# Tuning an antibody against a PWI domain

The target is a PWI domain-containing protein from Acanthomorphata: MADLEQWVKDRLHDILGLSDRHVAQFIIGTARKSSSQQDFVSRLKQTGTIDIDQNVVAFAEELYEKVST

The starting binder is an antibody Fv: VH: QVQLVESGGGVVQPGRSLRLSCAASGFTFSKYNMHWVRQAPGKGLEWVAVILVILGAKYYADSVKGRFTISRDNSKNTLYLQMNSLRAEDTAVYYCARPLKKGGRLWWVLDIWGQGTMVTVSS VL: DIQMTQSPSTLSASVGDRVTITCRASQSIKSYVAWYQQKPGKAPKLLIYKASTLQSGVPLRFSGSGSGTEFTLTISSLQPDDFATYYCQQYYSGPTFGQGTKVEIK

Computed backbone of the complex, before any changes:
């Protein structure tokens, strides 16, 4: 669980150029609230923070799987 | 037409406060992270702050951290910079800027700039 | 903090010259470099991002290259409109700018 937050922070640095605990926790929480990988990607798109491309979709799919198991 | 217009600059004494405004038009303001960048007279560019759409999260350059506060009012399409405890080193033209992209790493790359407002801090 | 060092600080050139400006990063920043042009009394104008991608509306005589720690901006044939100050910017993390290169008429 502590490793999940760090993994997300590292991926956010890759995607956004930013490593921040509060943003990472929000993204994790959003994944946990989502009903599917597609719902999670849709929620990320609605935040307006992340442009949806292949790298972001891969990140979202990985995170959703990590929080679902 | 996409436009940013800064206002609120002026001459102030060290230790005083000043609030800058940036009026945005021609785009959906609420969907973009927004930046402040400054340039001291005869010097280069210095990034100052960003406010994110996500959580309203705010990040600052070390030189202004604890003294400056970035904020926005989406209902007024306006970005703000509250500058407290001003120092001579804060003397600069202050630009607001819109990133090239709403998200991704290109949100650090600044496409649309205002014309700037001058802040002079001197006794 | 990632430092960006530009060279030269000032460059004198004639119309038609090929101009090259170098920017060096204090650590690897992959290709996360943007270049800006600024004329006196004006806001900066984005020229290039991702080291080599031209922004829409930028003349084809501008080009960028590099990766890792060393980057160049090239103007293939200098025009009167190109006399300005140029800044590189890293965006690998929180952004920092180079100190600028002023291109002056010879």
């Amino acid at each position: 669980m502590a490793d999940l937050e760090q993994w997300v922070k590292d991926r956010l640095h890759d995607i956004l150029g930013l490593s921040d605990r509060h943003v990472a926790q929000f993204i994790i929480g959003t994944a946990r609230k989502s009903s599917s990988q597609q719902d999670f990607v849709s929620r990320l798109k609605q935040t307006g923070t992340i442009d949806i491309d292949q790298n972001v979709v891969a990140f979202a799919e990985e995170l959703y799987e990590k929080v679902s198991t | 037409q996409v436009q940013l217009v800064e206002s609120g600059g002026g001459v102030v004494q060290p230790g005083r406060s000043l609030r800058l405004s940036c009026a945005a038009s021609g785009f959906t303001f609420s969907k973009y992270n927004m930046h402040w960048v400054r340039q001291a007279p005869g010097k280069g560019l210095e990034w100052v702050a960003v406010i994110l759409v996500i959580l309203g999260a705010k990040y600052y350059a070390d030189s202004v951290k604890g003294r400056f506060t970035i904020s926005r009012d989406n209902s007024k399409n306006t970005l703000y910079l509250q500058m407290n405890s001003l120092r001579a080193e804060d003397t600069a033209v202050y630009y607001c800027a819109r990133p090239l992209k709403k998200g991704g790493r290109l949100w650090w790359v600044l496409d649309i700039w205002g014309q700037g407002t001058m802040v002079t801090v001197s006794s | 903090d990632i430092q960006m060092t530009q060279s030269p600080s000032t460059l004198s050139a004639s119309v038609g010259d090929r101009v090259t400006i170098t920017c060096r990063a204090s650590q690897s920043i992959k290709s996360y470099v943007a270049w800006y042009q600024q004329k006196p009394g004006k806001a900066p104008k984005l020229l290039i991002y991702k080291a080599s991608t031209l922004q829409s509306g930028v003349p084809l005589r501008f080009s960028g290259s590099g990766s890792g720690t060393e980057f160049t901006l090239t103007i293939s044939s200098l025009q009167p409109d190109d006399f300005a100050t140029y800044y590189c910017q890293q965006y690998y993390s929180g952004p920092t700018f180079g100190q600028g290169t002023k291109v002056e008429i010879k």

The site runs from target H13 to I27, across two helices and their connecting loop, and takes in T47 to D51. It mixes hydrophobic side chains, such as L16, L18, V23 and F26, with polar groups.

Numbering is sequential along each chain. Binder residues carry VH or VL; all others are the target's. Every structure and verdict here comes from computation, with no affinity measured.

## VH L to I at position 55

In CDR-H2, VH L55 rests against V23 and F26. How does isoleucine affect predicted binding?

Positively, and this mutant becomes the running best. VH I55 keeps those partners and adds H22, while VH I54 gains T47 and VH W108 gains L18. The branching probably fits this helix face more snugly.

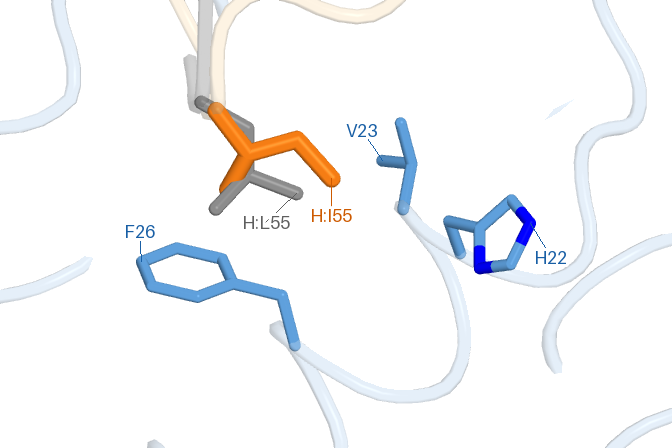
VH L to I at position 55 beside H22, V23 and F26, with the old side chain gray, the new orange and the target's residues blue. Here and below, any dashes link polar atoms that lie close in one sampled model; the text counts only contacts that most of the models share.

## VH I to T at position 55, R to F at position 105

VH I55 covers H22, V23 and F26. In CDR-H3, VH R105 hydrogen-bonds to the H13 backbone and lies against L16 and G17. Does this pair enhance predicted binding?

No, it is greatly diminished, with no reliable pose. Threonine offers less hydrophobic surface and phenylalanine's ring cannot replace the hydrogen bond; either could be responsible.

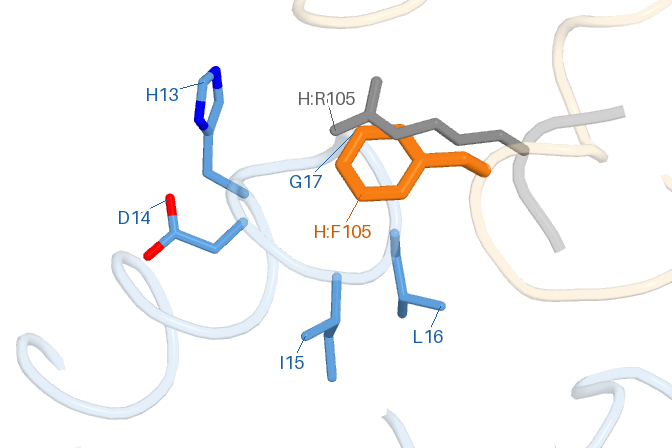
VH R to F at position 105, with target H13 through G17.

## VL Y to F at position 92, S to R at position 93

Both original CDR-L3 residues lean on H13. Would these mutations make the binder better?

Probably not; the prediction is worse. VL F92 still meets H13, but VL R93 only grazes H13 and G17. Arginine may be too long here, though the missing tyrosine hydroxyl could also matter.

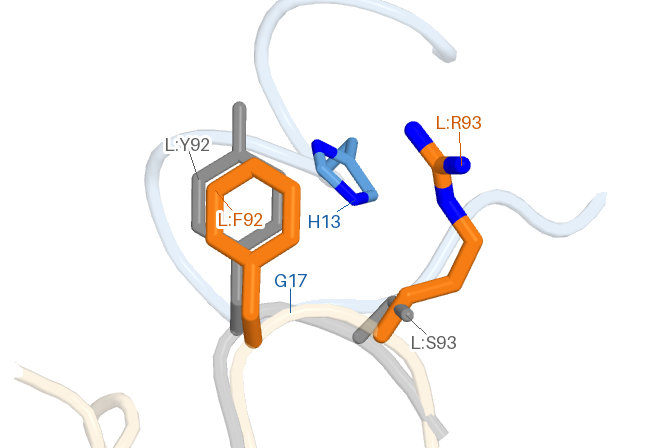
VL Y to F at position 92 and S to R at position 93, near H13 and G17.

## VH N to L at position 33, I to G at position 54

VH N33, in CDR-H1, brushes T49, while VH I54 nestles among V23, F26, T47 and T49. Is predicted binding stronger or weaker with leucine and glycine?

Much weaker, and the complex cannot be modelled confidently. Glycine presumably leaves a hydrophobic hollow empty, although leucine may share the blame.

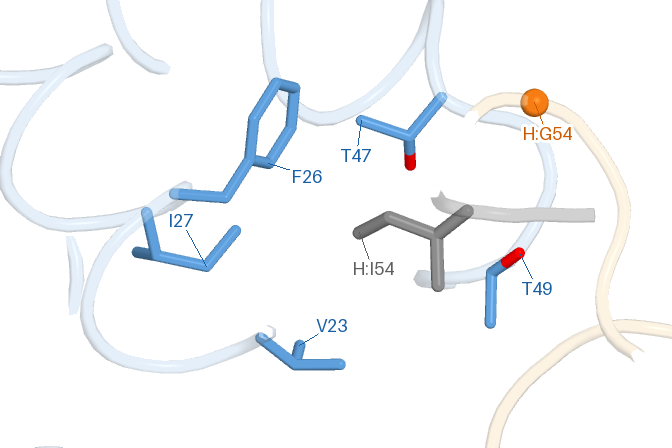
VH I to G at position 54, laid onto the earlier pose, with V23, F26, I27, T47 and T49.

## VH A to Y at position 57, W to L at position 107

VH A57 just reaches V23. VH W107 hydrogen-bonds to the L16 backbone and covers L16 and L18. What do these swaps do to predicted binding?

They hurt it badly, leaving no trustworthy pose. Tyrosine may crowd the interface, or leucine may poorly replace a flat ring.

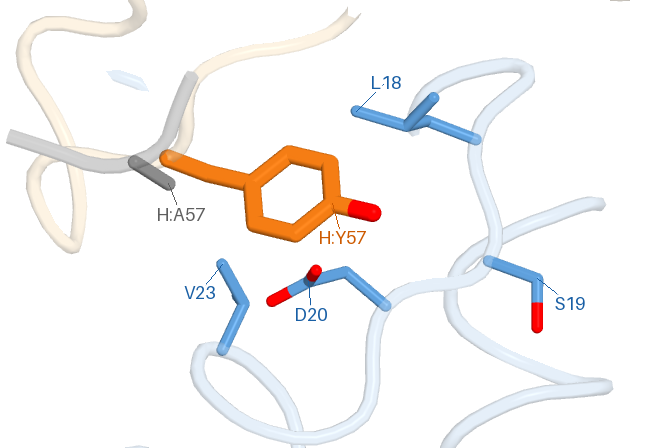
VH A to Y at position 57, laid onto the earlier pose, with L18, S19, D20 and V23.

## VH V to A at position 53, VL S to R at position 93

VH V53 skims T47 and T49, and VL S93 sits against H13. Is modelled binding enhanced in this mutant?

No, it falls steeply, and the pose is uncertain. VL R93 has now appeared in two losing mutants, though never alone. Trimming VH V53 might also unsettle its loop.

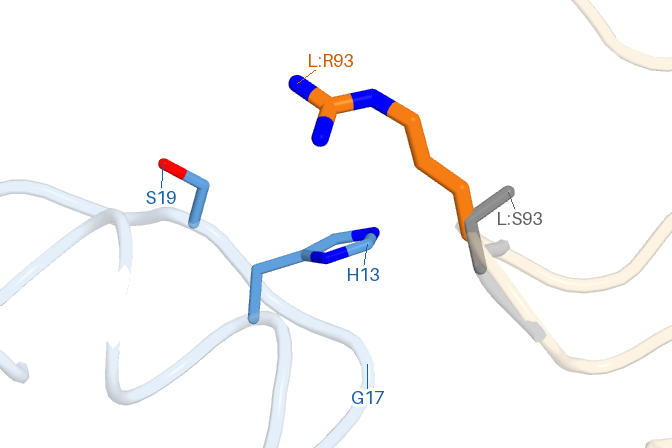
VL S to R at position 93, with H13, G17 and S19.

## VH N to S at position 33, I to S at position 55

VH N33 lightly touches T49; VH I55 lies across H22, V23 and F26. Would serines improve the binder?

Probably not; it looks far worse, with no convincing predicted pose. A small polar group seems ill suited to V23 and F26, but its effect is not isolated.

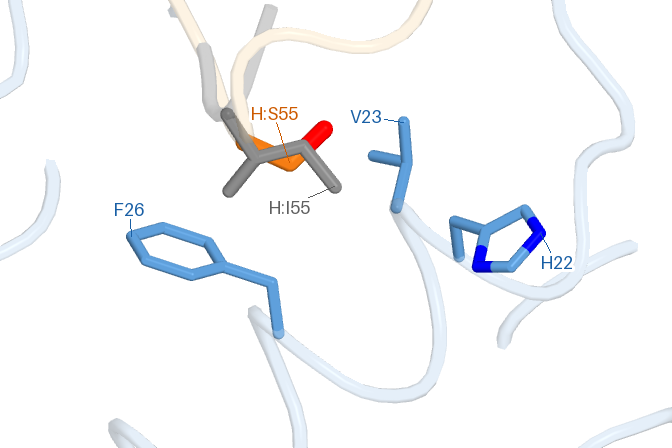
VH I to S at position 55, with H22, V23 and F26.

## VH I to V at position 55, R to V at position 105

VH I55 meets H22, V23 and F26, and VH R105 engages the H13 backbone, L16 and G17. With valine at both, which word fits predicted binding: stronger or weaker?

Weaker, by a lot, and no dependable pose emerges. Valine is only one carbon short of isoleucine, so losing arginine's reach and hydrogen bonding seems the likelier cause.

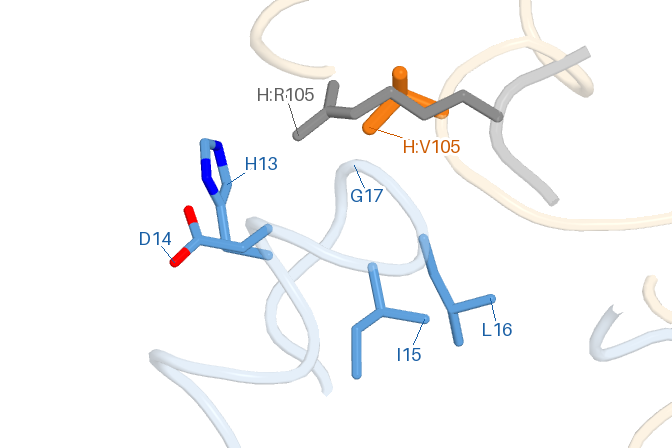
VH R to V at position 105, with target H13 through G17.

## VH L to G at position 106, W to F at position 107

VH L106 has no lasting target contact. VH W107 covers L16 and L18 and hydrogen-bonds to the L16 backbone. How does predicted binding respond?

Positively, and both mutations enter the running best. VH F107 keeps the leucine contacts without the hydrogen bond, so that bond appears dispensable. VH G106 also stays clear of the target but may relax the loop. Either could supply the gain.

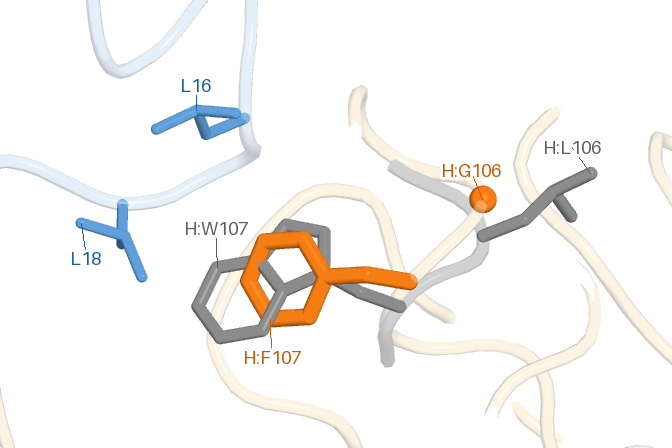
VH W to F at position 107 and L to G at position 106, with L16 and L18.

## VH K to R at position 101

VH K101 makes glancing contact with D51. Does arginine enhance predicted binding?

No, it is essentially unaltered, so the running best stands. VH R101 holds no steady contact, suggesting a peripheral position.

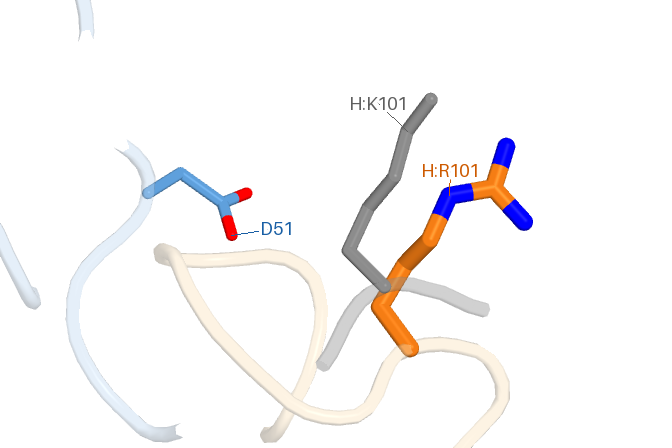
VH K to R at position 101, with D51.

## VH K to R at position 101, D to A at position 111

VH K101 brushes D51, while VH D111 makes no regular target contact. Would changing both help?

Probably not; the prediction looks unchanged, and neither mutation is kept. VH R101 now forms a salt bridge with D51, and VH A111 remains uninvolved. Perhaps the charge pair barely repays the cost of shedding water.

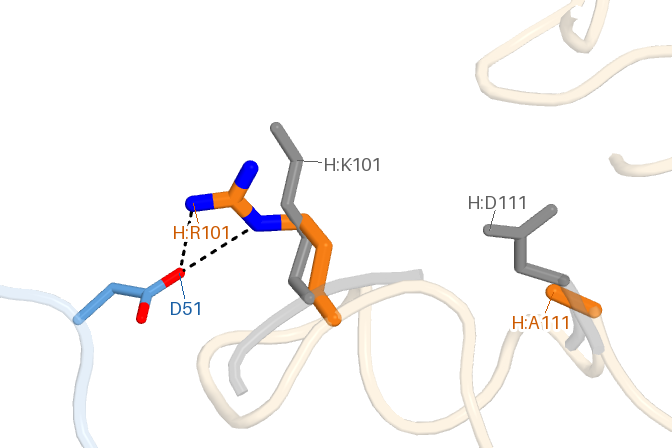
VH K to R at position 101 and D to A at position 111, with D51.

## VH I to K at position 54

VH I54 fits among V23, F26, T47 and T49, its backbone hydrogen-bonded to T49. Should we expect stronger or weaker binding with lysine?

Far weaker, by prediction. VH K54 retains only T47. Neighbours pick up contacts, including VH L52 with T49, but VH I55 loses H22 and VH Y59 loses its hydrogen bond to D20. This hollow apparently resists a charge.

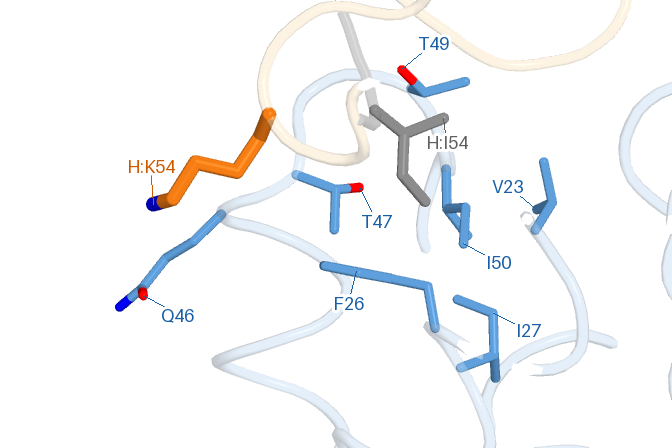
VH I to K at position 54, with V23, F26, I27, Q46, T47, T49 and I50.

## VH Y to E at position 59, VL G to L at position 94

VH Y59 lies on L18 and D20, hydrogen-bonding to the latter; VL G94 grazes G17. How is predicted binding affected?

Positively, so the running best takes both. Yet VH E59 puts negative charge near D20, VL L94 only skims G17 and L18, and VH F107 loses L18. VL S93 does gain a hydrogen bond to H13, but the contacts do not fully explain the improvement.

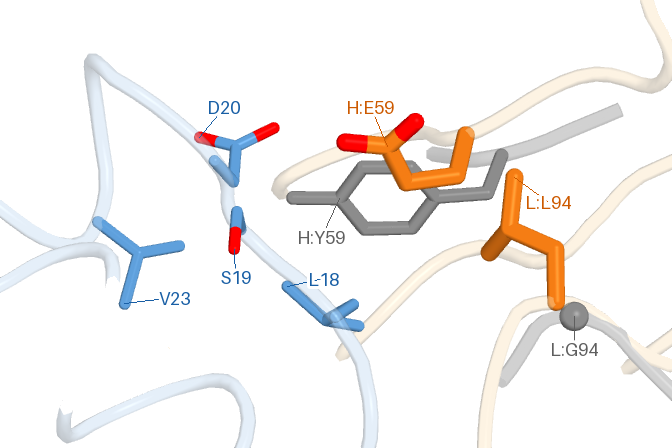
VH Y to E at position 59 and VL G to L at position 94, with L18, S19, D20 and V23.

## VH E to P at position 59

VH E59 sits close to the like-charged D20. Is modelled binding enhanced by proline?

No, diminished. VH P59 removes the repulsion and touches L18, but VH I54 loses its backbone hydrogen bond to T49. Proline may distort the strand supporting CDR-H2.

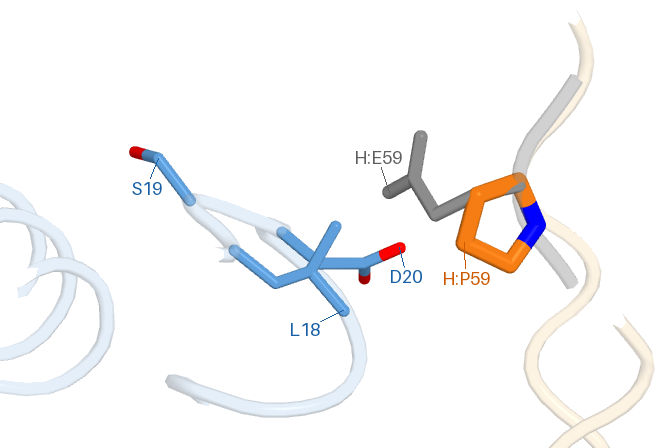
VH E to P at position 59, with L18, S19 and D20.

## VH G to P at position 103, VL Y to V at position 92

VH G103 hovers by G48, T49 and D51. VL Y92 rests on H13, with a backbone hydrogen bond to it. Would this pair make a better binder?

Probably not; it is predicted to be much worse. VH P103 meets D51 and D53, while VL V92 scarcely reaches H13 and G17. Despite gains elsewhere, VH G104 and VH F107 lose their hold on T49, and VL S93 loses its H13 hydrogen bond. Both ends of the interface seem to loosen.

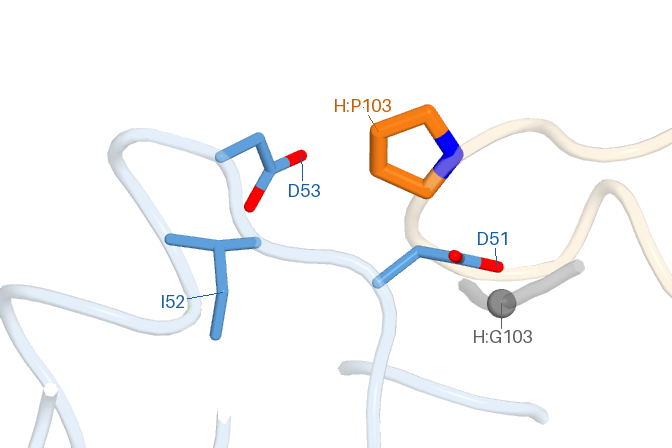
VH G to P at position 103, the old binder laid onto the new pose, with D51, I52 and D53.

## VH G to L at position 103

VH G103 only brushes G48, T49 and D51. Stronger or weaker predicted binding with leucine?

Neither; about equal, and glycine stays. VH L103 lies along G48 to D51, and VH V53 gains G48. The added contact may merely offset lost flexibility.

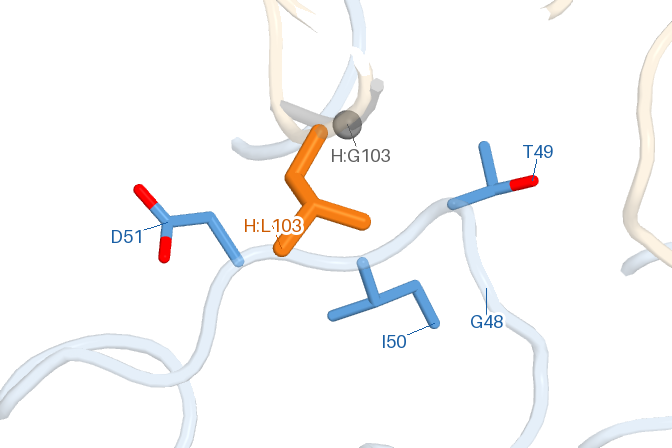
VH G to L at position 103, with G48, T49, I50 and D51.

## VH I to V at position 54, E to Y at position 59

VH I54 touches V23, F26, T47 and T49, and VH E59 neighbours D20. What happens to predicted binding?

It drops sharply, so neither mutation is kept. VH V54 preserves its predecessor's contacts, and VH Y59 regains L18 and the D20 hydrogen bond, though VL S93 loses its bond to H13. Valine may underfill the hollow, or tyrosine may undo the earlier gain; the contacts cannot decide.

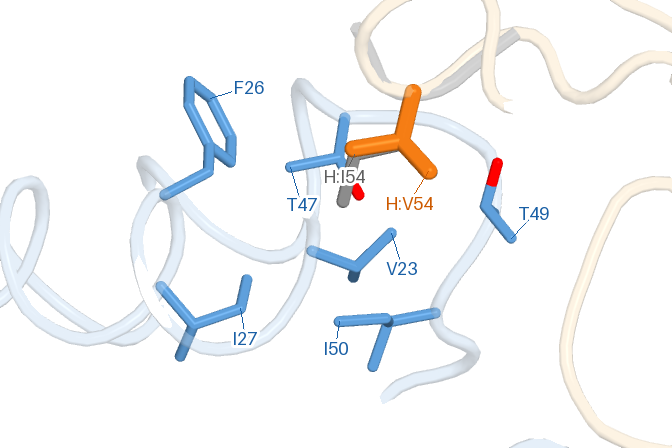
VH I to V at position 54, with V23, F26, I27, T47, T49 and I50.

## The resulting design and what the target wants

The overall best carries VH I55, VH E59, VH G106, VH F107 and VL L94: VH: QVQLVESGGGVVQPGRSLRLSCAASGFTFSKYNMHWVRQAPGKGLEWVAVILVIIGAKEYADSVKGRFTISRDNSKNTLYLQMNSLRAEDTAVYYCARPLKKGGRGFWVLDIWGQGTMVTVSS VL: DIQMTQSPSTLSASVGDRVTITCRASQSIKSYVAWYQQKPGKAPKLLIYKASTLQSGVPLRFSGSGSGTEFTLTISSLQPDDFATYYCQQYYSLPTFGQGTKVEIK

Its interface is confidently modelled, and its predicted binding is far better than the start's.

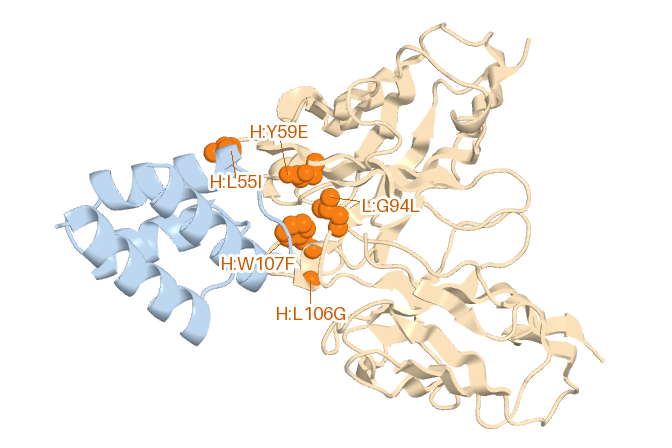
The final complex, target pale blue and binder pale orange, with side chains that differ from the start as orange spheres.

The predictions favor isoleucine at VH positions 54 and 55, covering the surface around V23 and F26. Along H13 to L18, they favor VH R105 and VH W108 for hydrogen bonds to the target's backbone, with an aromatic ring at VH position 107. VL Y92 and VL S93 hold H13, while VH N33 and the backbones of VH I54 and VH G104 hydrogen-bond to T49. VH E59, VH G106 and VL L94 each arrived with a partner mutation, so their individual worth is unknown.

The clearest things to avoid are lysine at VH position 54 and proline at VH position 59. Paired mutations also caution against shrinking either isoleucine, replacing VH R105 or altering VL Y92 and VL S93. Extra contacts around D51 bring no predicted benefit.